Target, an acylphosphatase from Alphaproteobacteria: MQAVRVRIFGQVQGVGYRQWVEVTARANGLTGWVRNRADGSVEAIFQGTVVQVQQIVADCRRGPISARVSHVESEEVSFDPALAASFVRLSTV

Starting binder, a nanobody numbered sequentially along its chain: QVQLQESGGGLVQAGGSLRLSCAASGSTFSDDILGWYRQAPGKEREFVAAIDSGGGTNYADSVKGRFTISRDNAKNTVYLQMNSLKPEDTAVYYCAVLVLDEDIRTYWGQGTQVTVSS

The two are predicted to dock like this:
């Protein structure tokens, strides 16, 4: 099991990015969360198998059709069972 | 700052039930994940249950089917209904709030003792 935190930069807010992440994560059995940041970026934590986590991180470079991603930052973080219940959309911070 | 206060612990016979409550004060955390952990003497603190902002729950295998976590956001309170208690459930139970602000942080309560006699 792996956990990764990402920040996604570009034209990524107001383009269905969070919904695309949420649908994709749930379809692949990932848990964690996604949110908008006040600086215009999207932030997420993905938890799951190494294969599924690596795949969604790679997919974030493209995102939904309307997004224009410039850069994705990622870092491995500790897996947290408290985040393992579902995949949720959080409020903007 | 979040302050957490557990209640509802006590002594109960095996097979019995208890309901723990944890009231949070300081601020409203509708996005936060609420949880329960426990620590038996000489052991590390272990995960028991969590409930996320959407109502999704996760349980340790040792308590599945016996314990139920729930939340009341209007009261900033999380509950743990513990049924079919066993002596191995004896521990100090800690409420936890995982605050999903800019710095993802966990706040802990003081703990409440649960003792299950055989």
């Amino acid at each position: 099991m792996q956990a990764v935190r990402v920040r996604i930069f570009g034209q990524v807010q107001g383009v269905g990015y969070r919904q695309w992440v949420e649908v994709t994560a749930r379809a692949n059995g990932l848990t964690g969360w996604v949110r908008n940041r006040a600086d215009g970026s999207v932030e997420a934590i993905f938890q799951g198998t190494v294969v599924q986590v690596q795949q969604i991180v790679a997919d974030c470079r493209r995102g939904p059709i309307s997004a224009r991603v410039s850069h994705v930052e990622s870092e491995e973080v500790s897996f947290d069972p408290a985040l393992a219940a579902s995949f949720v959309r959080l409020s903007t911070v | 700052q979040v302050q957490l206060q557990e209640s509802g612990g006590g002594l109960v016979q095996a097979g019995g039930s208890l309901r723990l409550s944890c009231a949070a004060s300081g601020s409203t955390f509708s996005d936060d994940i609420l949880g329960w952990y426990r620590q038996a003497p000489g052991k590390e603190r272990e995960f028991v249950a969590a409930i996320d902002s959407g109502g999704g729950t996760n349980y340790a295998d040792s308590v599945k089917g016996r314990f139920t976590i729930s939340r009341d956001n209007a009261k900033n309170t999380v509950y743990l209904q513990m049924n079919s208690l066993k002596p191995e459930d004896t521990a100090v139970y800690y409420c936890a709030v995982l605050v999903l602000d800019e710095d993802i942080r966990t706040y802990w309560g003081q703990g409440t003792q649960v003792t299950v006699s055989s």

The target site combines strand residues (Trp33, Arg35, Arg37, Val88, Leu90's neighborhood) with a short helix (Pro81, Ala82, Leu83) and loop residues including Asp80, Ser86 and Ser91. All structures here are models, so every effect on binding is predicted rather than measured. The starting binder is the first lead.

Q: The binder's Asn58 hydrogen-bonds to the target's Pro81 backbone and touches Ala84 and Ala85. Its Leu100 rests against target Leu90 and bonds through its backbone to Arg35. What do N58E and L100Y do together?

A: The pair is predicted to impair binding. The candidate cannot be placed reliably on the target, and neither substitution can be blamed alone.

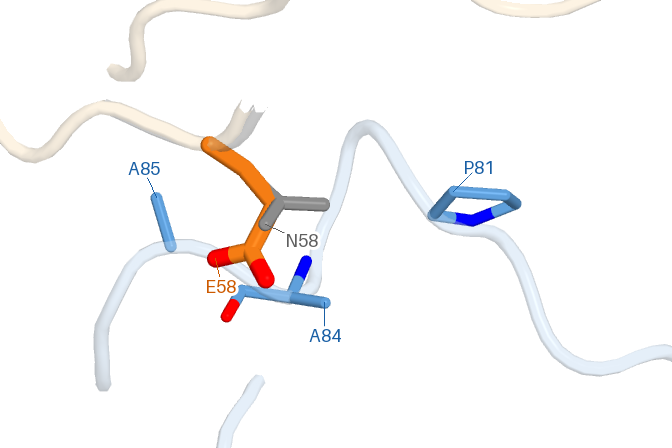
N58E laid onto the earlier pose near target Pro81, Ala84 and Ala85, with the old side chain gray, the new one orange and the target blue. Here and below, any dashes link polar atoms that lie close in one sampled model; some don't hold up in repeat predictions, and the text doesn't count them.

Q: Thr106, in the binder's CDR3, has no consistent target contact. How does T106R fare?

A: It is computed to be strongly favorable and becomes the current lead. Arg106 forms a salt bridge with target Asp80, probably because its long, positive side chain reaches a carboxylate that threonine cannot.

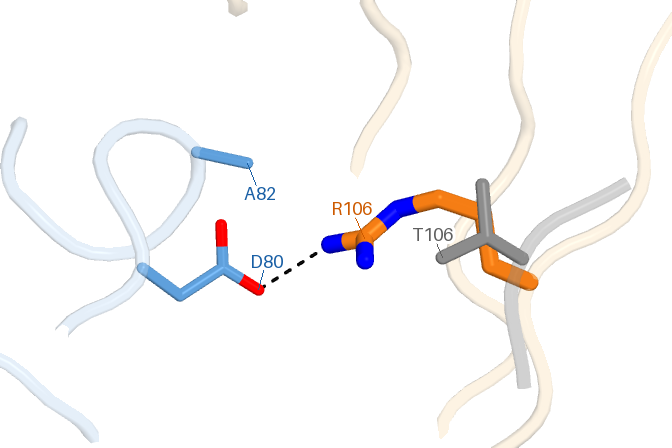
T106R with target Asp80 and Ala82.

Q: Binder Leu100 contacts target Leu90 and Arg35. What follows from L100E?

A: This candidate is far inferior by the score and has no dependable pose. A charge is probably costly against nonpolar Leu90, even with an arginine nearby.

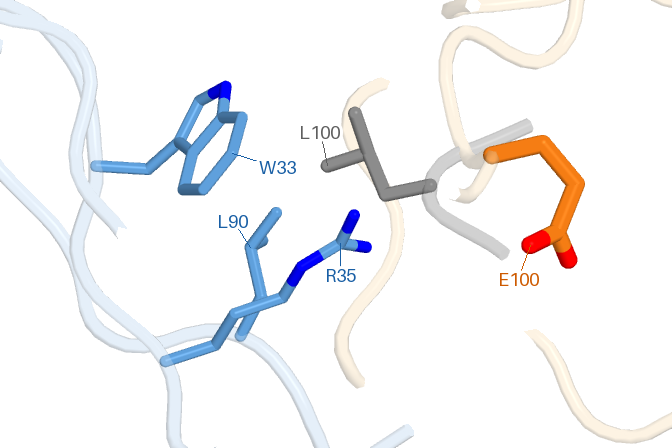
L100E with target Trp33, Arg35 and Leu90.

Q: What about L100I, which swaps that leucine beside target Leu90 for its isomer?

A: It is predicted to impair binding. Ile100 touches target Trp33 and Leu90 but lacks the backbone bond to Arg35. Hydrophobicity alone seems insufficient, and branching next to the backbone may fit poorly.

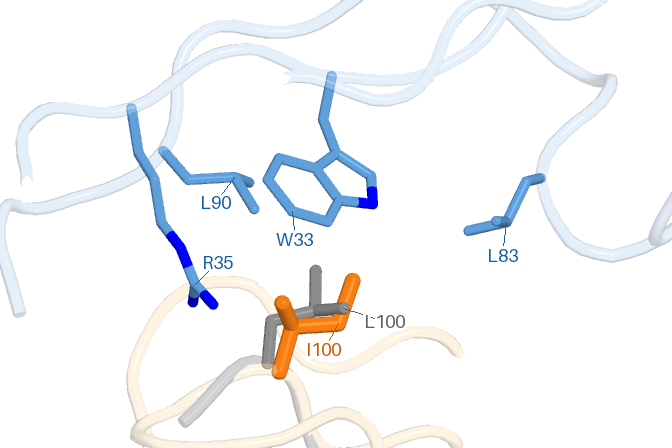
L100I with target Trp33, Arg35, Leu83 and Leu90.

Q: Binder Glu102 makes a salt bridge with target Arg37. What is the effect of E102P?

A: It is computed to be unfavorable. The salt bridge disappears, and Pro102 bonds to target Arg35 through its backbone, while binder Asp101 loses its own such bond and touches target Val93. The missing charge or proline's rigidity could be responsible.

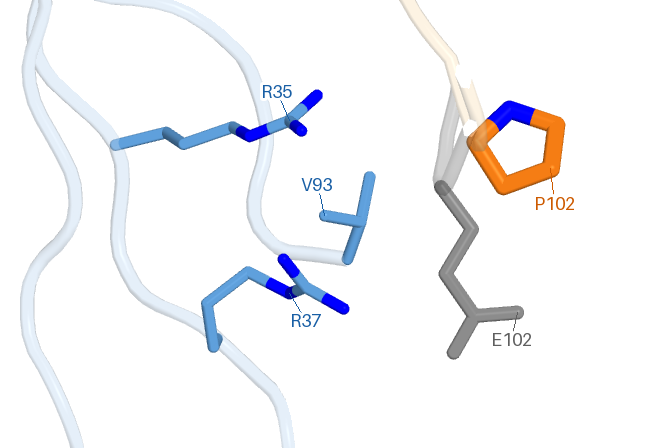
E102P with target Arg35, Arg37 and Val93.

Q: Ile33, in the binder's CDR1, lies against target Ala82 and Leu83. How does I33M compare?

A: Predicted binding is about unchanged, so the current lead stays. Met33 keeps only Leu83, and binder Phe47 also loses Ala82. Meanwhile binder Asp52 gains a bond to the target's Ser86 backbone and binder Leu100 reaches target Trp33, so gains and losses may cancel.

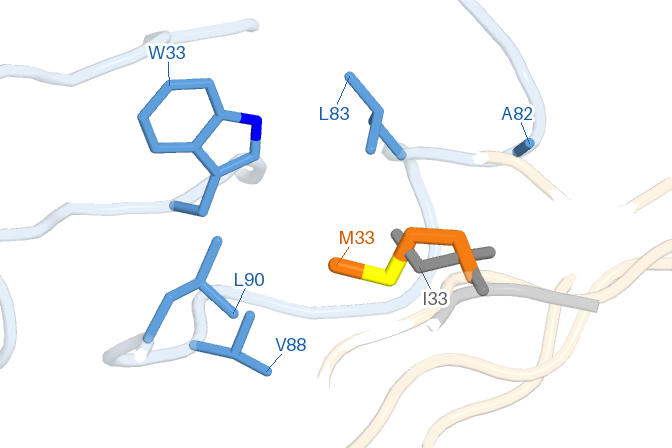
I33M with target Trp33, Ala82, Leu83, Val88 and Leu90.

Q: Binder Leu98 sits against target Leu83. What happens with L98Q?

A: The candidate is inferior by the score. Gln98 only grazes target Asp80, Ala82 and Leu83, suggesting that a polar amide cannot replace the snug contact between leucines.

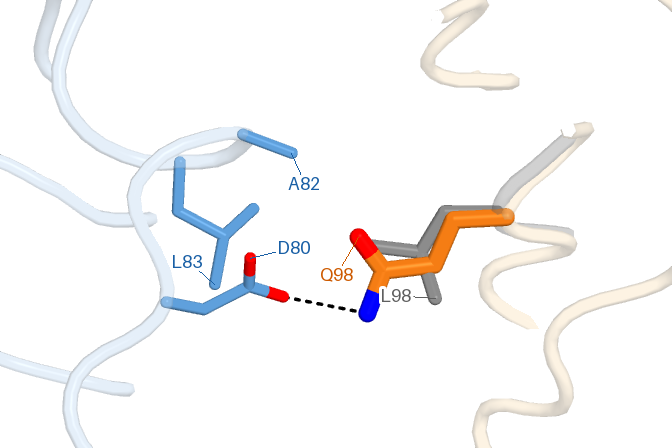
L98Q with target Asp80, Ala82 and Leu83.

Q: Binder Asp52 hydrogen-bonds to target Ser86, and binder Leu98 meets target Leu83. What do D52E and L98P do together?

A: They are predicted to impair binding severely, and modeling finds no trustworthy arrangement. Glutamate might overshoot the serine, or proline might distort the base of CDR3, but this candidate cannot separate the two.

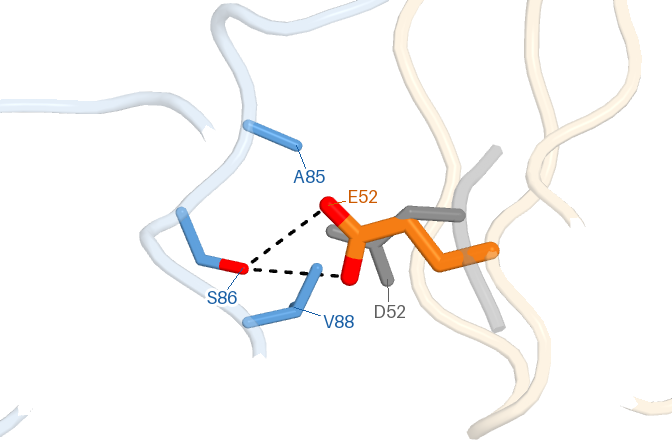
D52E with target Ala85, Ser86 and Val88.

Q: Binder Asp52 bonds to target Ser86, and binder Glu102 pairs with target Arg37. How do D52N and E102D fare?

A: The pair is computed to be roughly neutral and is not kept. Asn52 retains the hydrogen bond and Asp102 the salt bridge, which plausibly explains the tie.

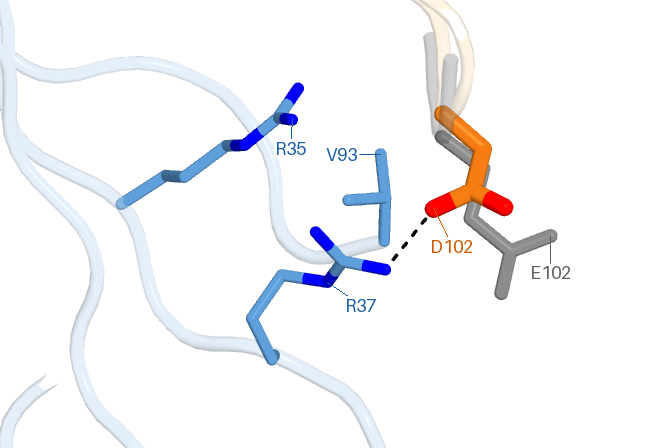
E102D with target Arg35, Arg37 and Val93.

Q: Binder Leu100 still touches target Leu90 and bonds to Arg35. What does L100F do?

A: It is predicted to improve binding and joins T106R in the current lead. Phe100 contacts target Trp33, Leu83 and Leu90. Its flat, nonpolar ring probably covers this patch well enough to outweigh the lost backbone bond to Arg35.

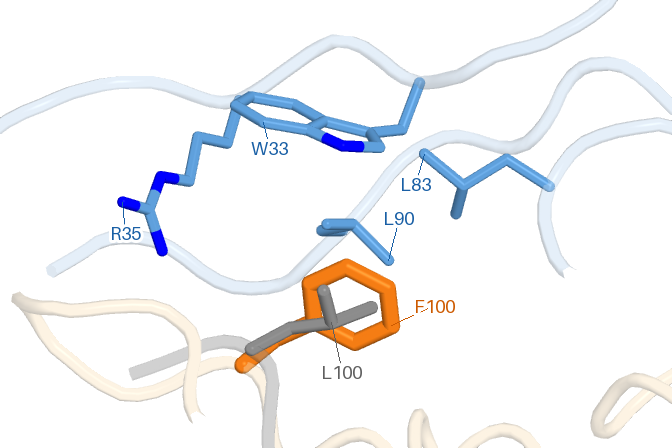
L100F with target Trp33, Arg35, Leu83 and Leu90.

Q: Binder Asn58 meets target Pro81, Ala84 and Ala85, while binder Phe100 spans target Trp33, Leu83 and Leu90. What comes of N58T with F100Y?

A: The combination is far inferior by the score. With no reliable pose, contacts cannot show which substitution is responsible.

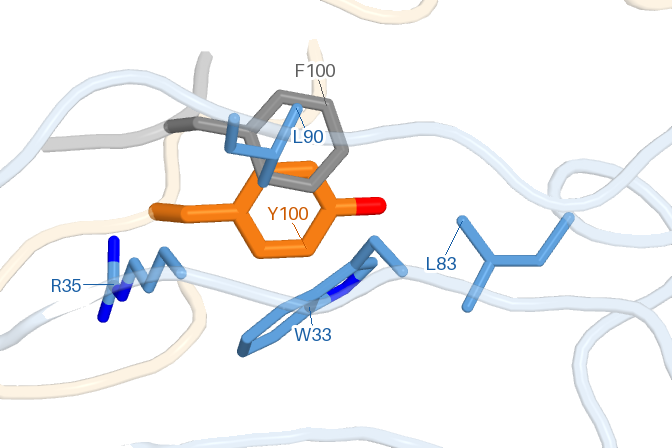
F100Y with target Trp33, Arg35, Leu83 and Leu90.

Q: What about F100Y alone, adding a hydroxyl to the ring that lies against target Trp33, Leu83 and Leu90?

A: It is computed to be strongly unfavorable. Tyr100 keeps those contacts and adds a backbone bond to Arg35. Elsewhere, binder Asp52 and Leu98 gain target Val88 and Ala82, respectively, but binder Asp31 loses target Leu90 and the Ser91 backbone, and binder Ile33 loses target Ala82. Accommodating the hydroxyl may shift the binder at CDR1's expense. Tyrosine alone could thus account for the earlier paired losses, leaving position 58 unresolved.

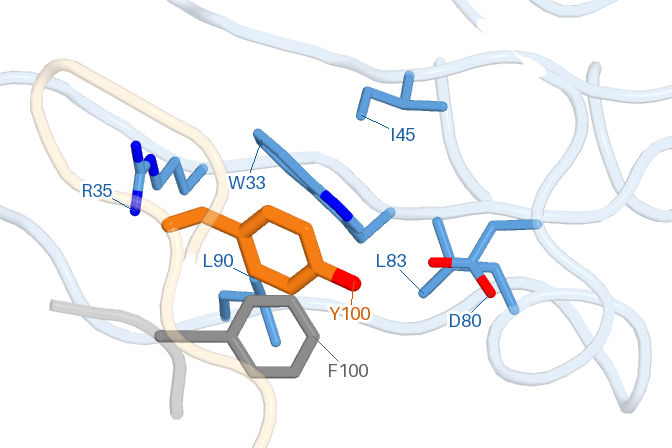
F100Y with target Trp33, Arg35, Ile45, Asp80, Leu83 and Leu90.

Q: Binder Ile33 now touches target Ala82, and binder Phe100 covers the target's Trp33 patch. How do I33F and F100W perform?

A: Together they are predicted to impair binding greatly. Phe33 meets target Leu83 and Val88 instead of Ala82. Trp100 keeps the patch, reaches target Ile45 and bonds through its backbone to Arg35, and binder Asp31 adds contact with target Ser91. However, binder Phe47, Leu98 and Ile104 lose target Ala82, Leu83 and Trp33, respectively. The combined bulk may push these neighbors away.

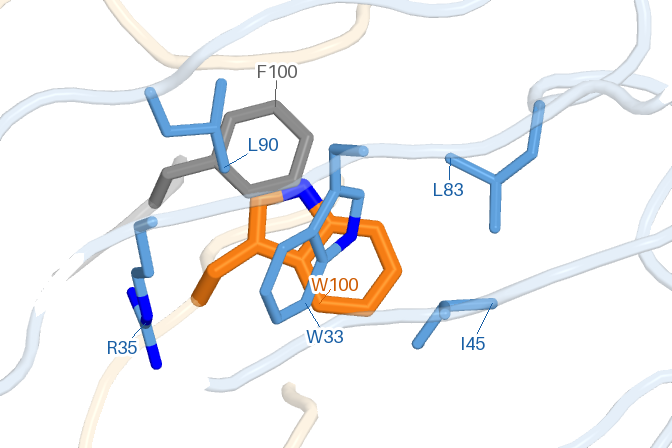
F100W with target Trp33, Arg35, Ile45, Leu83 and Leu90.

Q: What results from F100Q, which puts an amide in place of the ring against target Trp33, Leu83 and Leu90?

A: The candidate is much inferior by the score. Gln100 leaves Trp33 and Leu83, touching Leu90 and Ser91 and bonding to the latter's backbone. Binder Asp52 gains contacts with target Ser86 and Val88, but CDR1 suffers the same losses as with tyrosine. The new polar bonds apparently cannot repay the lost packing.

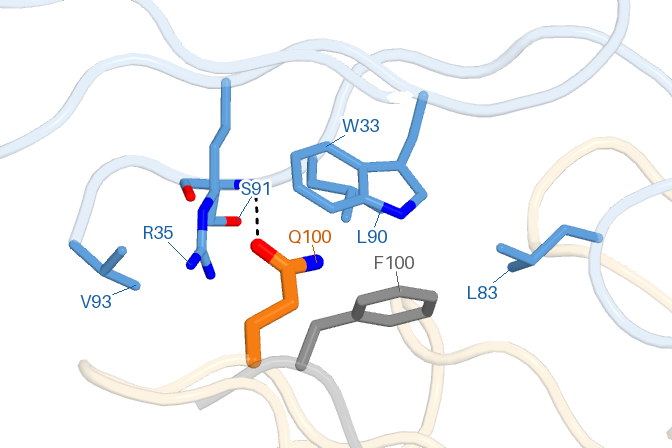
F100Q with target Trp33, Arg35, Leu83, Leu90, Ser91 and Val93.

Q: Binder Phe100 covers the same patch, and binder Ile104 lies against target Trp33 and Arg35. What do F100V and I104S do?

A: The pair is computed to be very unfavorable. Val100 merely brushes target Arg35 and Val93, Ser104 hydrogen-bonds to target Arg35 and Glu43, and the CDR1 losses recur. Shrinking both side chains probably leaves target Trp33 poorly covered, though their shares are unknown.

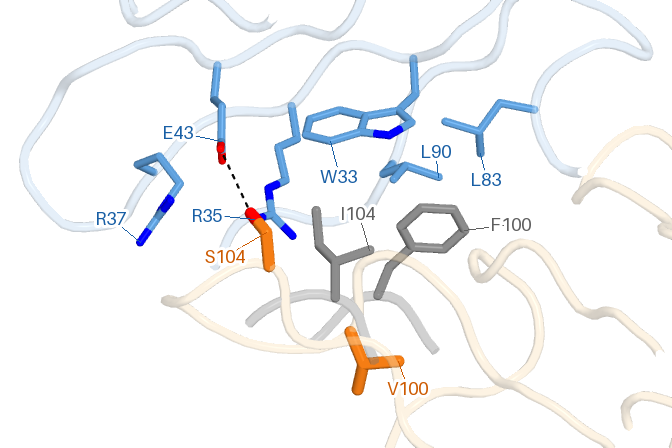
F100V and I104S with target Trp33, Arg35, Arg37, Glu43, Leu83 and Leu90.

Q: Binder Leu98 contacts target Leu83. How does L98I compare?

A: It is predicted to impair binding. Ile98 makes only faint contact with target Asp80, Ala82 and Leu83, and binder Ile104 loses target Arg35. Since glutamine also falls short here, leucine's shape seems to matter along with its hydrophobicity.

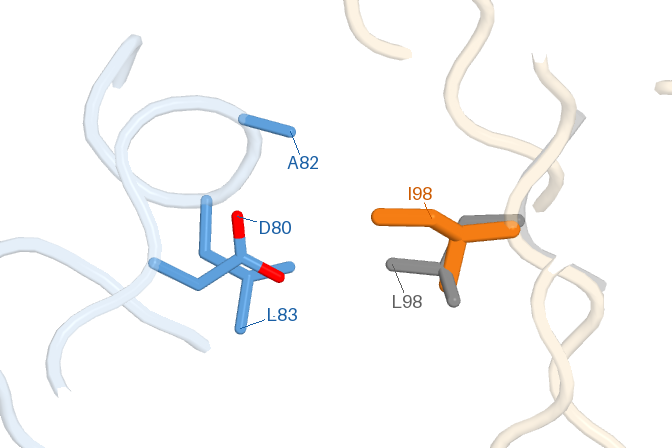
L98I with target Asp80, Ala82 and Leu83.

Q: Binder Asp52 bonds to target Ser86, and the backbone of binder Asp101 bonds to target Arg35. What is the effect of D52N with D101T?

A: The candidate is superior by the score and becomes the current lead. Both bonds persist, and binder Glu102 adds a backbone bond to Arg35. That bond, or the removal of negative charge, may help. D52N was neutral alongside E102D, which hints at D101T, but neither is tested alone.

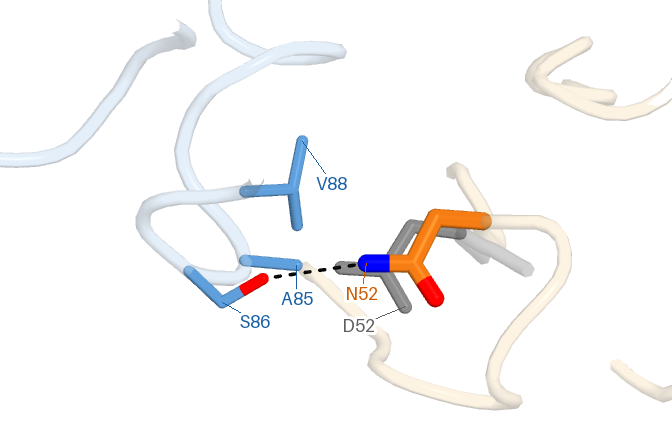
D52N with target Ala85, Ser86 and Val88.

The best design overall carries D52N, L100F, D101T and T106R. It is predicted to bind far better than the start, with a confidently modeled interface.

Final binder: QVQLQESGGGLVQAGGSLRLSCAASGSTFSDDILGWYRQAPGKEREFVAAINSGGGTNYADSVKGRFTISRDNAKNTVYLQMNSLKPEDTAVYYCAVLVFTEDIRRYWGQGTQVTVSS

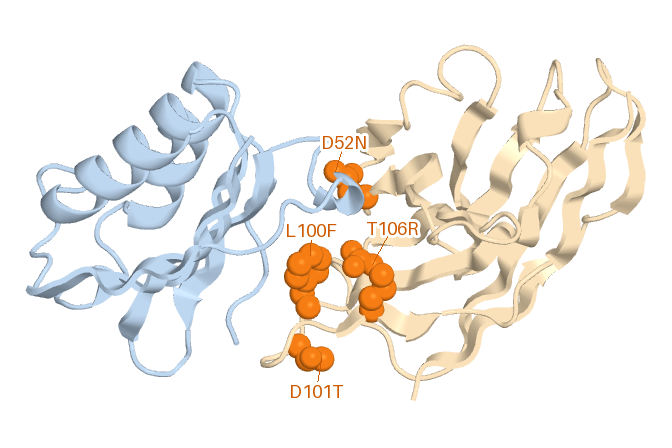
The final complex, with the target pale blue, the binder pale orange and the substituted side chains as orange spheres.

The predictions favor a well-fitted nonpolar center with polar partners around it. At binder position 100, phenylalanine best suits target Trp33, Leu83 and Leu90. Leucine at 98 meets target Leu83, and isoleucine at 104 covers target Trp33 and Arg35. Binder Ile33, Phe47 and Ala50 surround target Ala82, with methionine tolerated at 33.

Around that center, the models favor arginine at 106 opposite target Asp80, the largest gain from a single substitution. They accept asparagine or aspartate at 52 for target Ser86, and favor Asn52 together with Thr101. The binder backbone at 101 and 102 holds target Arg35, while binder Asp31 and Asn58 bond to target Ser91 and Pro81, respectively.

The predictions argue against glutamate, glutamine, tyrosine or isoleucine at 100, glutamine or isoleucine at 98, and proline at 102. They also disfavor enlarging 33 and 100 together or shrinking 100 and 104 together. A new hydrogen bond is not expected to help when it costs the surrounding fit.